User: The target is Arabidopsis SWAP1, a SURP RNA-binding domain protein: LPADVAMELNGVLGNLNGTKESIKSAKIWFMQRSPFAPALAEALRDRVFAMDDSDRQMHIVYLANDILFDSLQRRTNLHEFDNEALAFRPILGSMLGRIYHFPQNKEENQSRLEKILQFWASKEVFDQDTISSLEKEMKSGP
The starting antibody Fv is: VH: QVQLQESGPGLVKPSQTLSLTCTVSGYSFTDYYIHWVRQAPGQGLEWMGSINPSGGSTSYNQKFKDRLTISKDTSKNQVVLTMTNMDPVDTATYYCARDLYFGEYYFDYWGHGTLVTVSS VL: DIVMTQTPLSLPVTPGEPASISCRASQSVSSYLAWYQQKPGQAPRLLIYDASNRATGIPPRFSGSGYGTDFTLTINNIESEDAAYYFCQQYDEWPYTFGEGTKVEIK

The two are predicted to dock like this:
Amino acid sequence: LPADVAMELNGVLGNLNGTKESIKSAKIWFMQRSPFAPALAEALRDRVFAMDDSDRQMHIVYLANDILFDSLQRRTNLHEFDNEALAFRPILGSMLGRIYHFPQNKEENQSRLEKILQFWASKEVFDQDTISSLEKEMKSGP
Amino acid sequence: QVQLQESGPGLVKPSQTLSLTCTVSGYSFTDYYIHWVRQAPGQGLEWMGSINPSGGSTSYNQKFKDRLTISKDTSKNQVVLTMTNMDPVDTATYYCARDLYFGEYYFDYWGHGTLVTVSS
Amino acid sequence: DIVMTQTPLSLPVTPGEPASISCRASQSVSSYLAWYQQKPGQAPRLLIYDASNRATGIPPRFSGSGYGTDFTLTINNIESEDAAYYFCQQYDEWPYTFGEGTKVEIK
Repeated sequence: LPADVAMELNGVLGNLNGTKESIKSAKIWFMQRSPFAPALAEALRDRVFAMDDSDRQMHIVYLANDILFDSLQRRTNLHEFDNEALAFRPILGSMLGRIYHFPQNKEENQSRLEKILQFWASKEVFDQDTISSLEKEMKSGP
Repeated sequence: QVQLQESGPGLVKPSQTLSLTCTVSGYSFTDYYIHWVRQAPGQGLEWMGSINPSGGSTSYNQKFKDRLTISKDTSKNQVVLTMTNMDPVDTATYYCARDLYFGEYYFDYWGHGTLVTVSS
Repeated sequence: DIVMTQTPLSLPVTPGEPASISCRASQSVSSYLAWYQQKPGQAPRLLIYDASNRATGIPPRFSGSGYGTDFTLTINNIESEDAAYYFCQQYDEWPYTFGEGTKVEIK
């Protein structure tokens, strides 16, 4: 990940505040850097692990969600994952697991993360096998 | 069943402060943003602002930013709209509505609205 | 702000026939558009989201279409209970904005 892109990412994440505007602005920034999506997705996972505030961790999950829906709308074959879905697939299990086991707001966040996985399944962001694998990874913990 | 119910005064004098409460039931309060939308008599709907009830982050239509505060009371499942310096042009039916905390930006449930008249 | 223009503002209809309402955005909103129905003295009800998806419990006679700036709500086989105000809402850009509404009346 180039140093200038990494520095921009830190600024973008510093502006996330739980409003839909901040999440949408961050998503727009991310999508303009689609060639870096795998490295950016890894950086988002790493940031969630470094955070000690579950509200801010959840903001990154909502960012990932917004990115995945934007990319889904651009998908030309529903049976093949798009660039962003492929980029997020390998890191989502550990990212969600970090939050799932985080002590702050634990029960509330566990419920939210389970709902997000079912939402992704219902909208076919990922296939059922992928959702089942993510759920197992999330619940088994970091 | 999901319910949103607005409550507050039906009449406010010019220059006074309006306070409206949206009480919700039938779902987890922190799972949905709450928005305030108003409709002047014979006119269209106008989005005023919203609150994320999990962390309390707010967004306001720039038109109202200097007069509008949206706050919450999680223990009562309530969102409160406060608007200062009311004027007769603010006479409207005020609605609260919800959208899903993530992934969706439209309002699946609305309250029935409460009419607020601003008059001497 | 994105201006949403609805036409017509008044639409007399005959039961059993189709009706169409147009919503035009002043700039592209891609597919971020919803349609609502509001009967007198009632809360608005969501009909269509993301331009073309019916909300839960909405009869199949309601359909939406369009992308970008031009959107259409179609009500096939109008029923008497469909007399109401209908309005669109864009959610692509803040502030969210609404069309002026179309009053659908039975002739």
Where do they meet?

Advisor: Structures and binding outcomes here are all computed predictions, not measurements. Numbering is sequential along each chain; H: and L: mark the antibody's heavy and light chains, and target residues have no prefix.

The site is mostly helical. In CDR-H3, H:D99 forms a salt bridge with K20, while H:F102 rests against Y62, N65, I116 and F119. H:D31 pairs with R112 and K115, CDR-H2 meets the N17–T19 loop, and CDR-L3 covers K20, E21 and K24.

User: Label L:E93D as a gain, a loss or neutral for binding.

Advisor: A slight predicted gain. This CDR-L3 side chain shortens and keeps its charge. Both versions only graze K24, so the contacts don't explain it. This design becomes the running best.

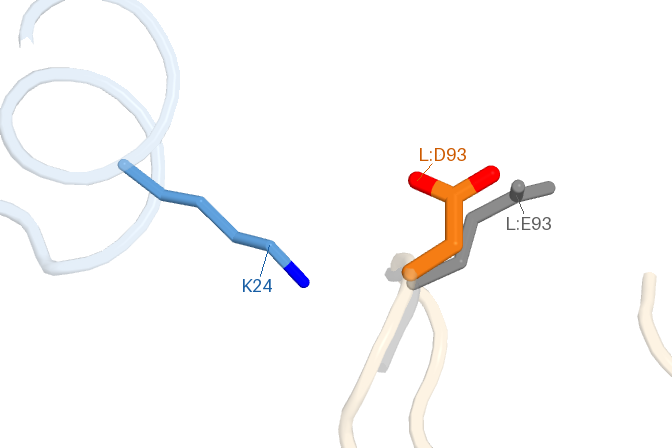
L:E93D beside K24, with the old side chain gray, the new one orange and target residues blue. Here and below, any dashes link polar atoms that lie close in one sampled model; the discussion ignores those that don't recur across predictions.

User: Would I regret ordering H:S57Y with L:D93N?

Advisor: Probably; predicted binding worsens. In CDR-H2, tyrosine lies against N17, G18, T19 and H59 but gives up serine's hydrogen bond to the N17 backbone. L:N93 still only brushes K24. Neither mutation can be blamed alone, and the pair is dropped.

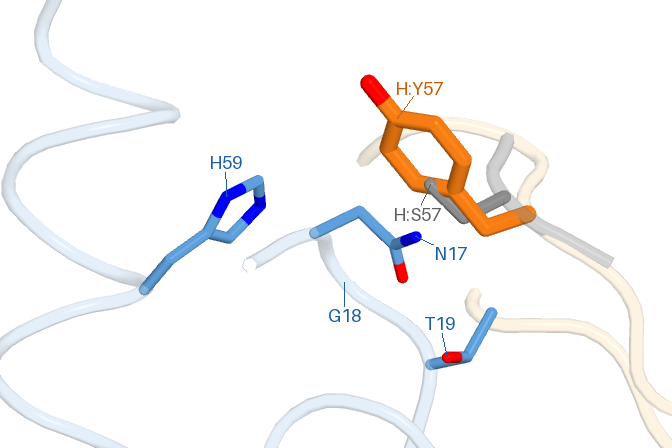
H:S57Y with N17, G18, T19 and H59.

User: Does H:L100Y with L:D93N bind more tightly or more loosely than the running best?

Advisor: Slightly more tightly, as modelled. H:Y100 keeps leucine's backbone hydrogen bond to K20 and adds ring packing against F119, which may help. L:N93 remains marginal, and H:D31 loses its R112 salt bridge. Both mutations carry forward.

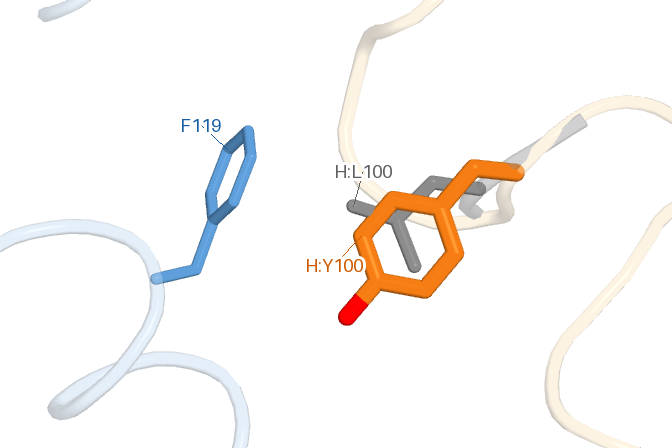
H:L100Y beside F119.

User: Gain, loss or neutral for H:Y100L with L:Y91R?

Advisor: A predicted loss. Leucine gives up the F119 packing. L:Y91 grazes K24, whereas arginine finds no lasting partner and may be unwelcome near that lysine. The running best stands.

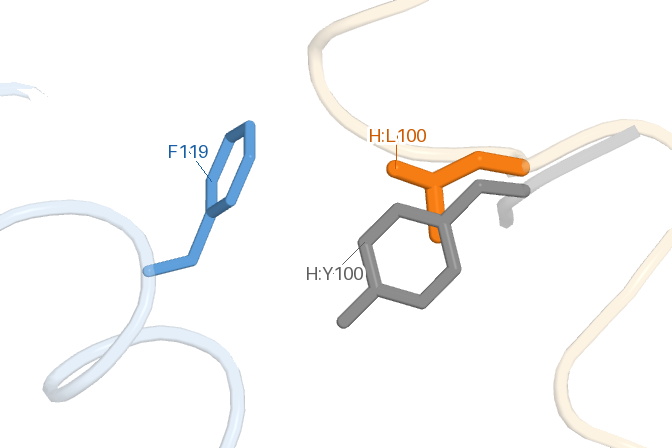
H:Y100L beside F119.

User: Is H:Y100L with L:W94Y an order I'd regret?

Advisor: Probably; binding is expected to weaken. The F119 packing goes again, and where L:W94 covers K20, E21 and K24, tyrosine reaches only E21. Either loss could matter, and neither mutation is kept.

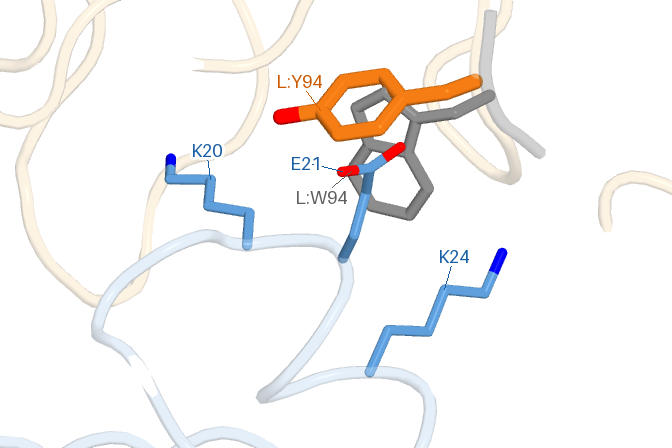
L:W94Y with K20, E21 and K24.

User: Tighter or looser with H:Y100L and L:W94L?

Advisor: Looser, by prediction. L:L94 also reaches only E21, suggesting that covering the lysines' hydrocarbon stems is useful. The accompanying loss of F119 packing again clouds the cause. The running best is unchanged.

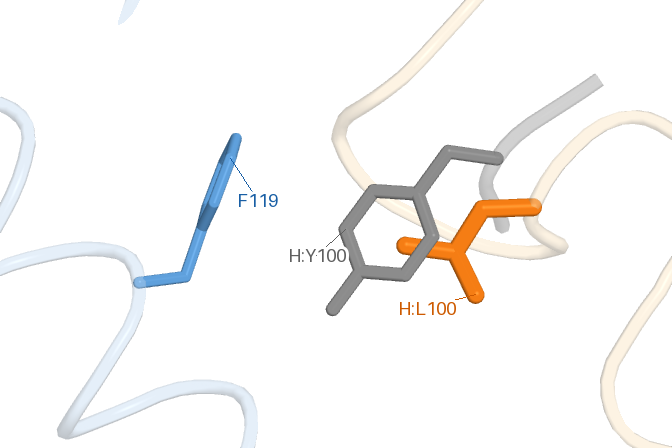
H:Y100L next to F119.

User: How would you label H:N52D, H:S57Y and H:Y100L together?

Advisor: A slight predicted gain. Positions H:52 and H:57 lose their hydrogen bonds to the target loop's backbone, and H:L100 leaves F119. However, H:Y57 lies against N17, G18 and H59, H:D31 regains R112, and H:Y101 trades its Y62 hydrogen bond for I116 packing and a bond to the R112 backbone. These may compensate. All three mutations carry forward.

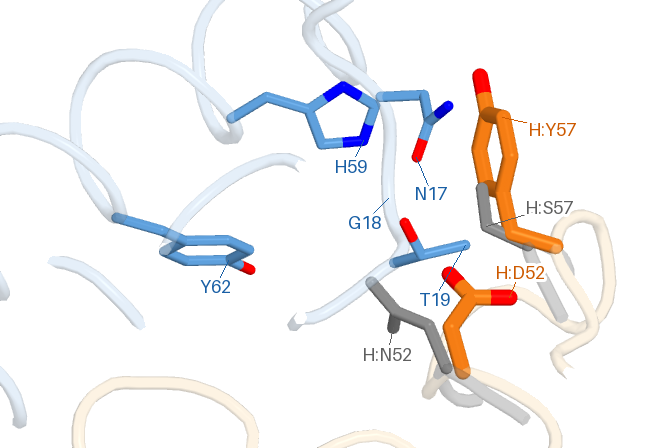
H:S57Y and H:N52D with N17, G18, T19, H59 and Y62.

User: Would I regret H:F102D, L:D92Q and L:W94K?

Advisor: Very probably; predicted binding is far worse. The mutations remove the ring against Y62, N65, I116 and F119, the acid paired with K24, and the ring over K20 and E21. The antibody can't be placed reliably, so its new contacts are unknown. Putting charges where rings pack is a plausible cause. The design is discarded.

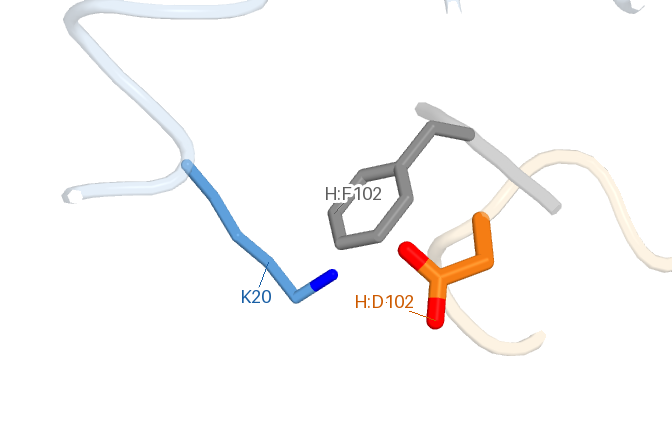
H:F102D with K20, the old binder overlaid on the new pose.

User: Do H:Y57S, L:S30D and L:D92E tighten or loosen binding?

Advisor: They loosen it in the prediction. Serine only skims the loop that tyrosine covers, and H:D31 and H:Y101 lose their recent gains. L:E92 preserves both bonds to K24, while position L:30 has no stable contact either way, so the heavy chain seems the likelier cause. Nothing is kept.

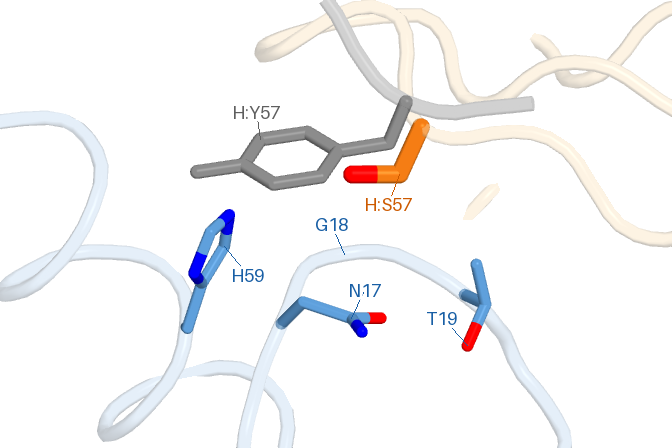
H:Y57S with N17, G18, T19 and H59.

User: Gain, loss or neutral for H:D52N, H:Y57D and H:E104Q?

Advisor: A predicted gain. H:N52 recovers its hydrogen bond to the G18 backbone. H:D57 leaves H59 but stays against N17 and G18, adding another bond to that backbone. H:Q104 retains glutamate's backbone bond to K20. Better hydrogen bonding to the loop may be responsible, though no mutation is isolated. This is the new running best.

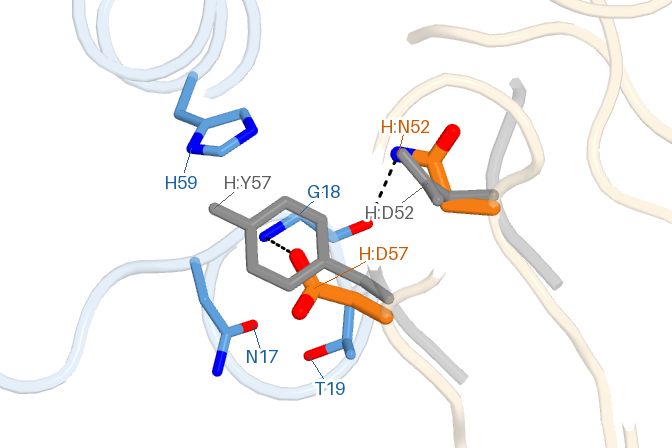
H:Y57D and H:D52N with N17, G18, T19 and H59.

User: Would I regret ordering H:D57Q with H:Y101F?

Advisor: Not really; predicted binding is about the same. Glutamine touches G18 without the hydrogen bond or N17 contact. Phenylalanine loses the bond to the R112 backbone but still packs against Y62, R112 and I116, suggesting the ring matters more than the hydroxyl. The running best stays.

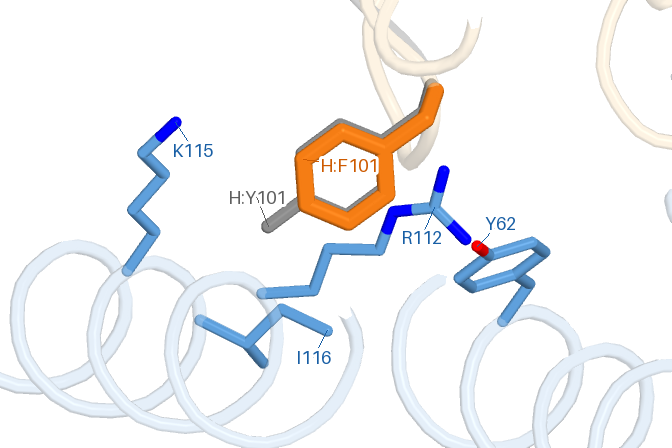
H:Y101F with Y62, R112, K115 and I116.

User: Is binding tighter or looser with L:D50W and L:D92Y?

Advisor: Looser, as computed. In CDR-L2, tryptophan turns a glancing F69 contact into packing against F69 and Q73. But L:Y92 keeps only the backbone bond to K24, losing the salt bridge, and CDR-H3 loses contacts with K20, Y62 and R112. The added bulk apparently doesn't repay that, and both are dropped.

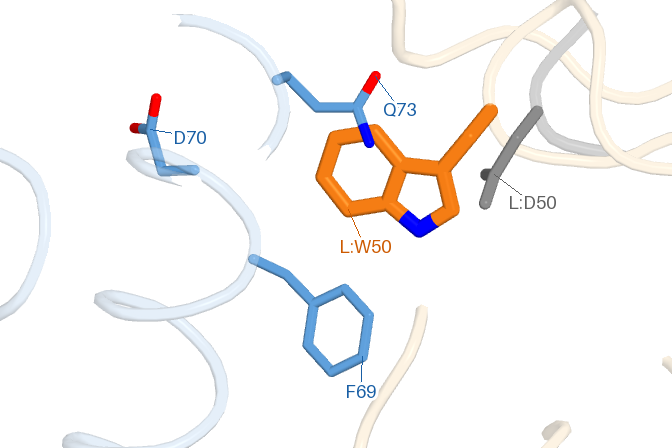
L:D50W with F69, D70 and Q73.

User: Which label fits H:S28D with H:Y101F?

Advisor: Neutral, by prediction. Neither residue at H:28, in CDR-H1, holds a target contact, and H:F101 again keeps the packing without the hydrogen bond. The running best is unchanged.

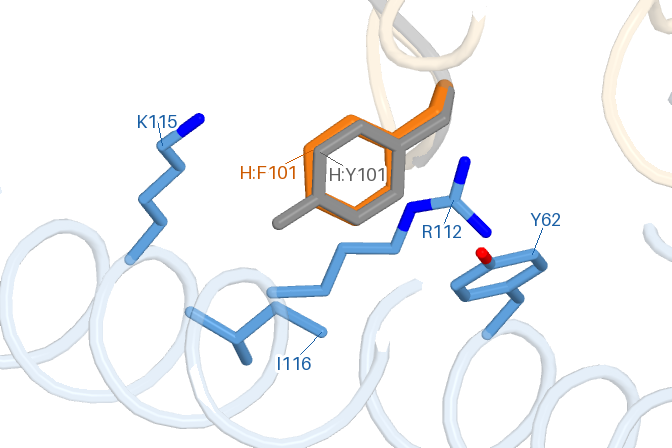
H:Y101F among Y62, R112, K115 and I116.

User: Would I regret combining H:D57Q, H:Y101F and L:W94F?

Advisor: No, predicted binding improves greatly. H:Q57 and H:F101 shed their hydrogen bonds as before, with H:F101 now also reaching K115. That pair is neutral by itself, so L:W94F makes the difference in this background.

Phenylalanine covers K20, E21 and K24 just as tryptophan does, so its contacts don't explain the size of the gain. The smaller ring may let the loops settle differently: H:G103 replaces H:Q104 in bonding to K20, and H:Y33 meets T19. All three mutations carry forward.

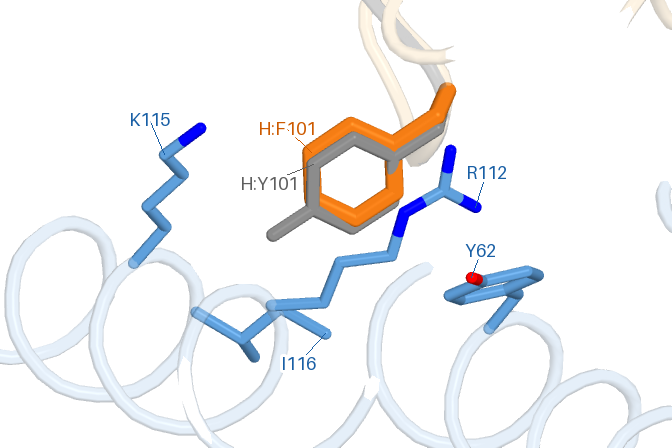
H:Y101F beside Y62, R112, K115 and I116.

User: Tighter or looser with H:S28D, H:S54R and H:Q57D?

Advisor: Looser, in the model. H:D28 stays unengaged, and H:D57 restores a bond to the G18 backbone. Where H:S54 skims E108 and R112, arginine forms salt bridges with D55 and E108 and a hydrogen bond with N109, but puts positive charge near R112. Repulsion, or the lost contacts of H:Y33 with T19 and H:G103 with K20, may outweigh those bonds. None is kept.

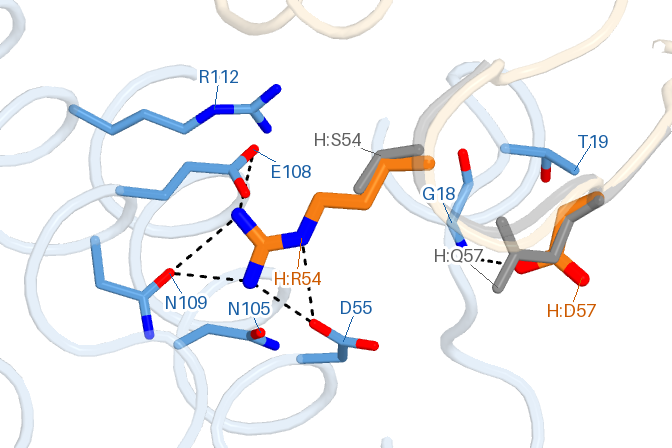
H:S54R and H:Q57D with G18, D55, E108, N109 and R112.

User: Which design is best overall?

Advisor: The one carrying H:S57Q, H:Y101F, H:E104Q, L:E93N and L:W94F. Its interface is confidently modelled, and it is predicted to bind far better than the start: VH: QVQLQESGPGLVKPSQTLSLTCTVSGYSFTDYYIHWVRQAPGQGLEWMGSINPSGGQTSYNQKFKDRLTISKDTSKNQVVLTMTNMDPVDTATYYCARDLFFGQYYFDYWGHGTLVTVSS VL: DIVMTQTPLSLPVTPGEPASISCRASQSVSSYLAWYQQKPGQAPRLLIYDASNRATGIPPRFSGSGYGTDFTLTINNIESEDAAYYFCQQYDNFPYTFGEGTKVEIK

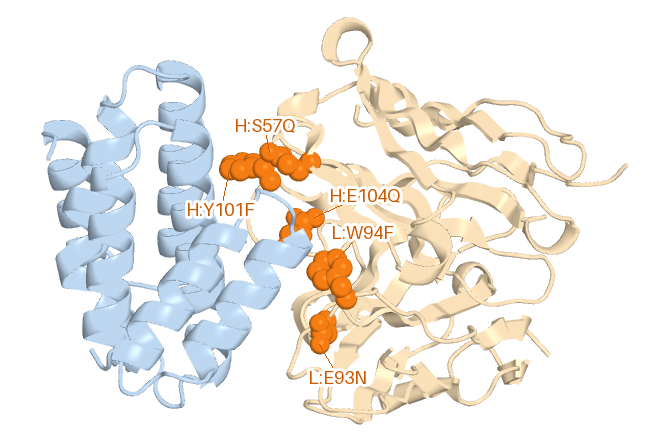
The whole final complex, with the target pale blue, the binder pale orange and side chains that differ from the start as orange spheres.

User: What does this target want from a binder?

Advisor: The predictions favor aromatic rings against the helices: H:F101 and H:F102 over the Y62, I116 and F119 patch, H:Y105 against K20, K24 and D66, and, most clearly, phenylalanine at L:94 across K20, E21 and K24.

The favored design also keeps acids facing basic residues, H:D99 at K20 and H:D31 at R112 and K115, though neither is tested by mutation. Polar H:Y33 and H:N52 hold the G18 backbone, while H:57 accepts several side chains, depending on accompanying mutations.

The predictions disfavor designs with charges replacing the rings at H:102 and L:94, tyrosine or leucine at L:94, arginine near K24 or R112, or bulky rings replacing L:D50 and L:D92. Each of those warnings comes from combined mutations, so individual blame remains uncertain.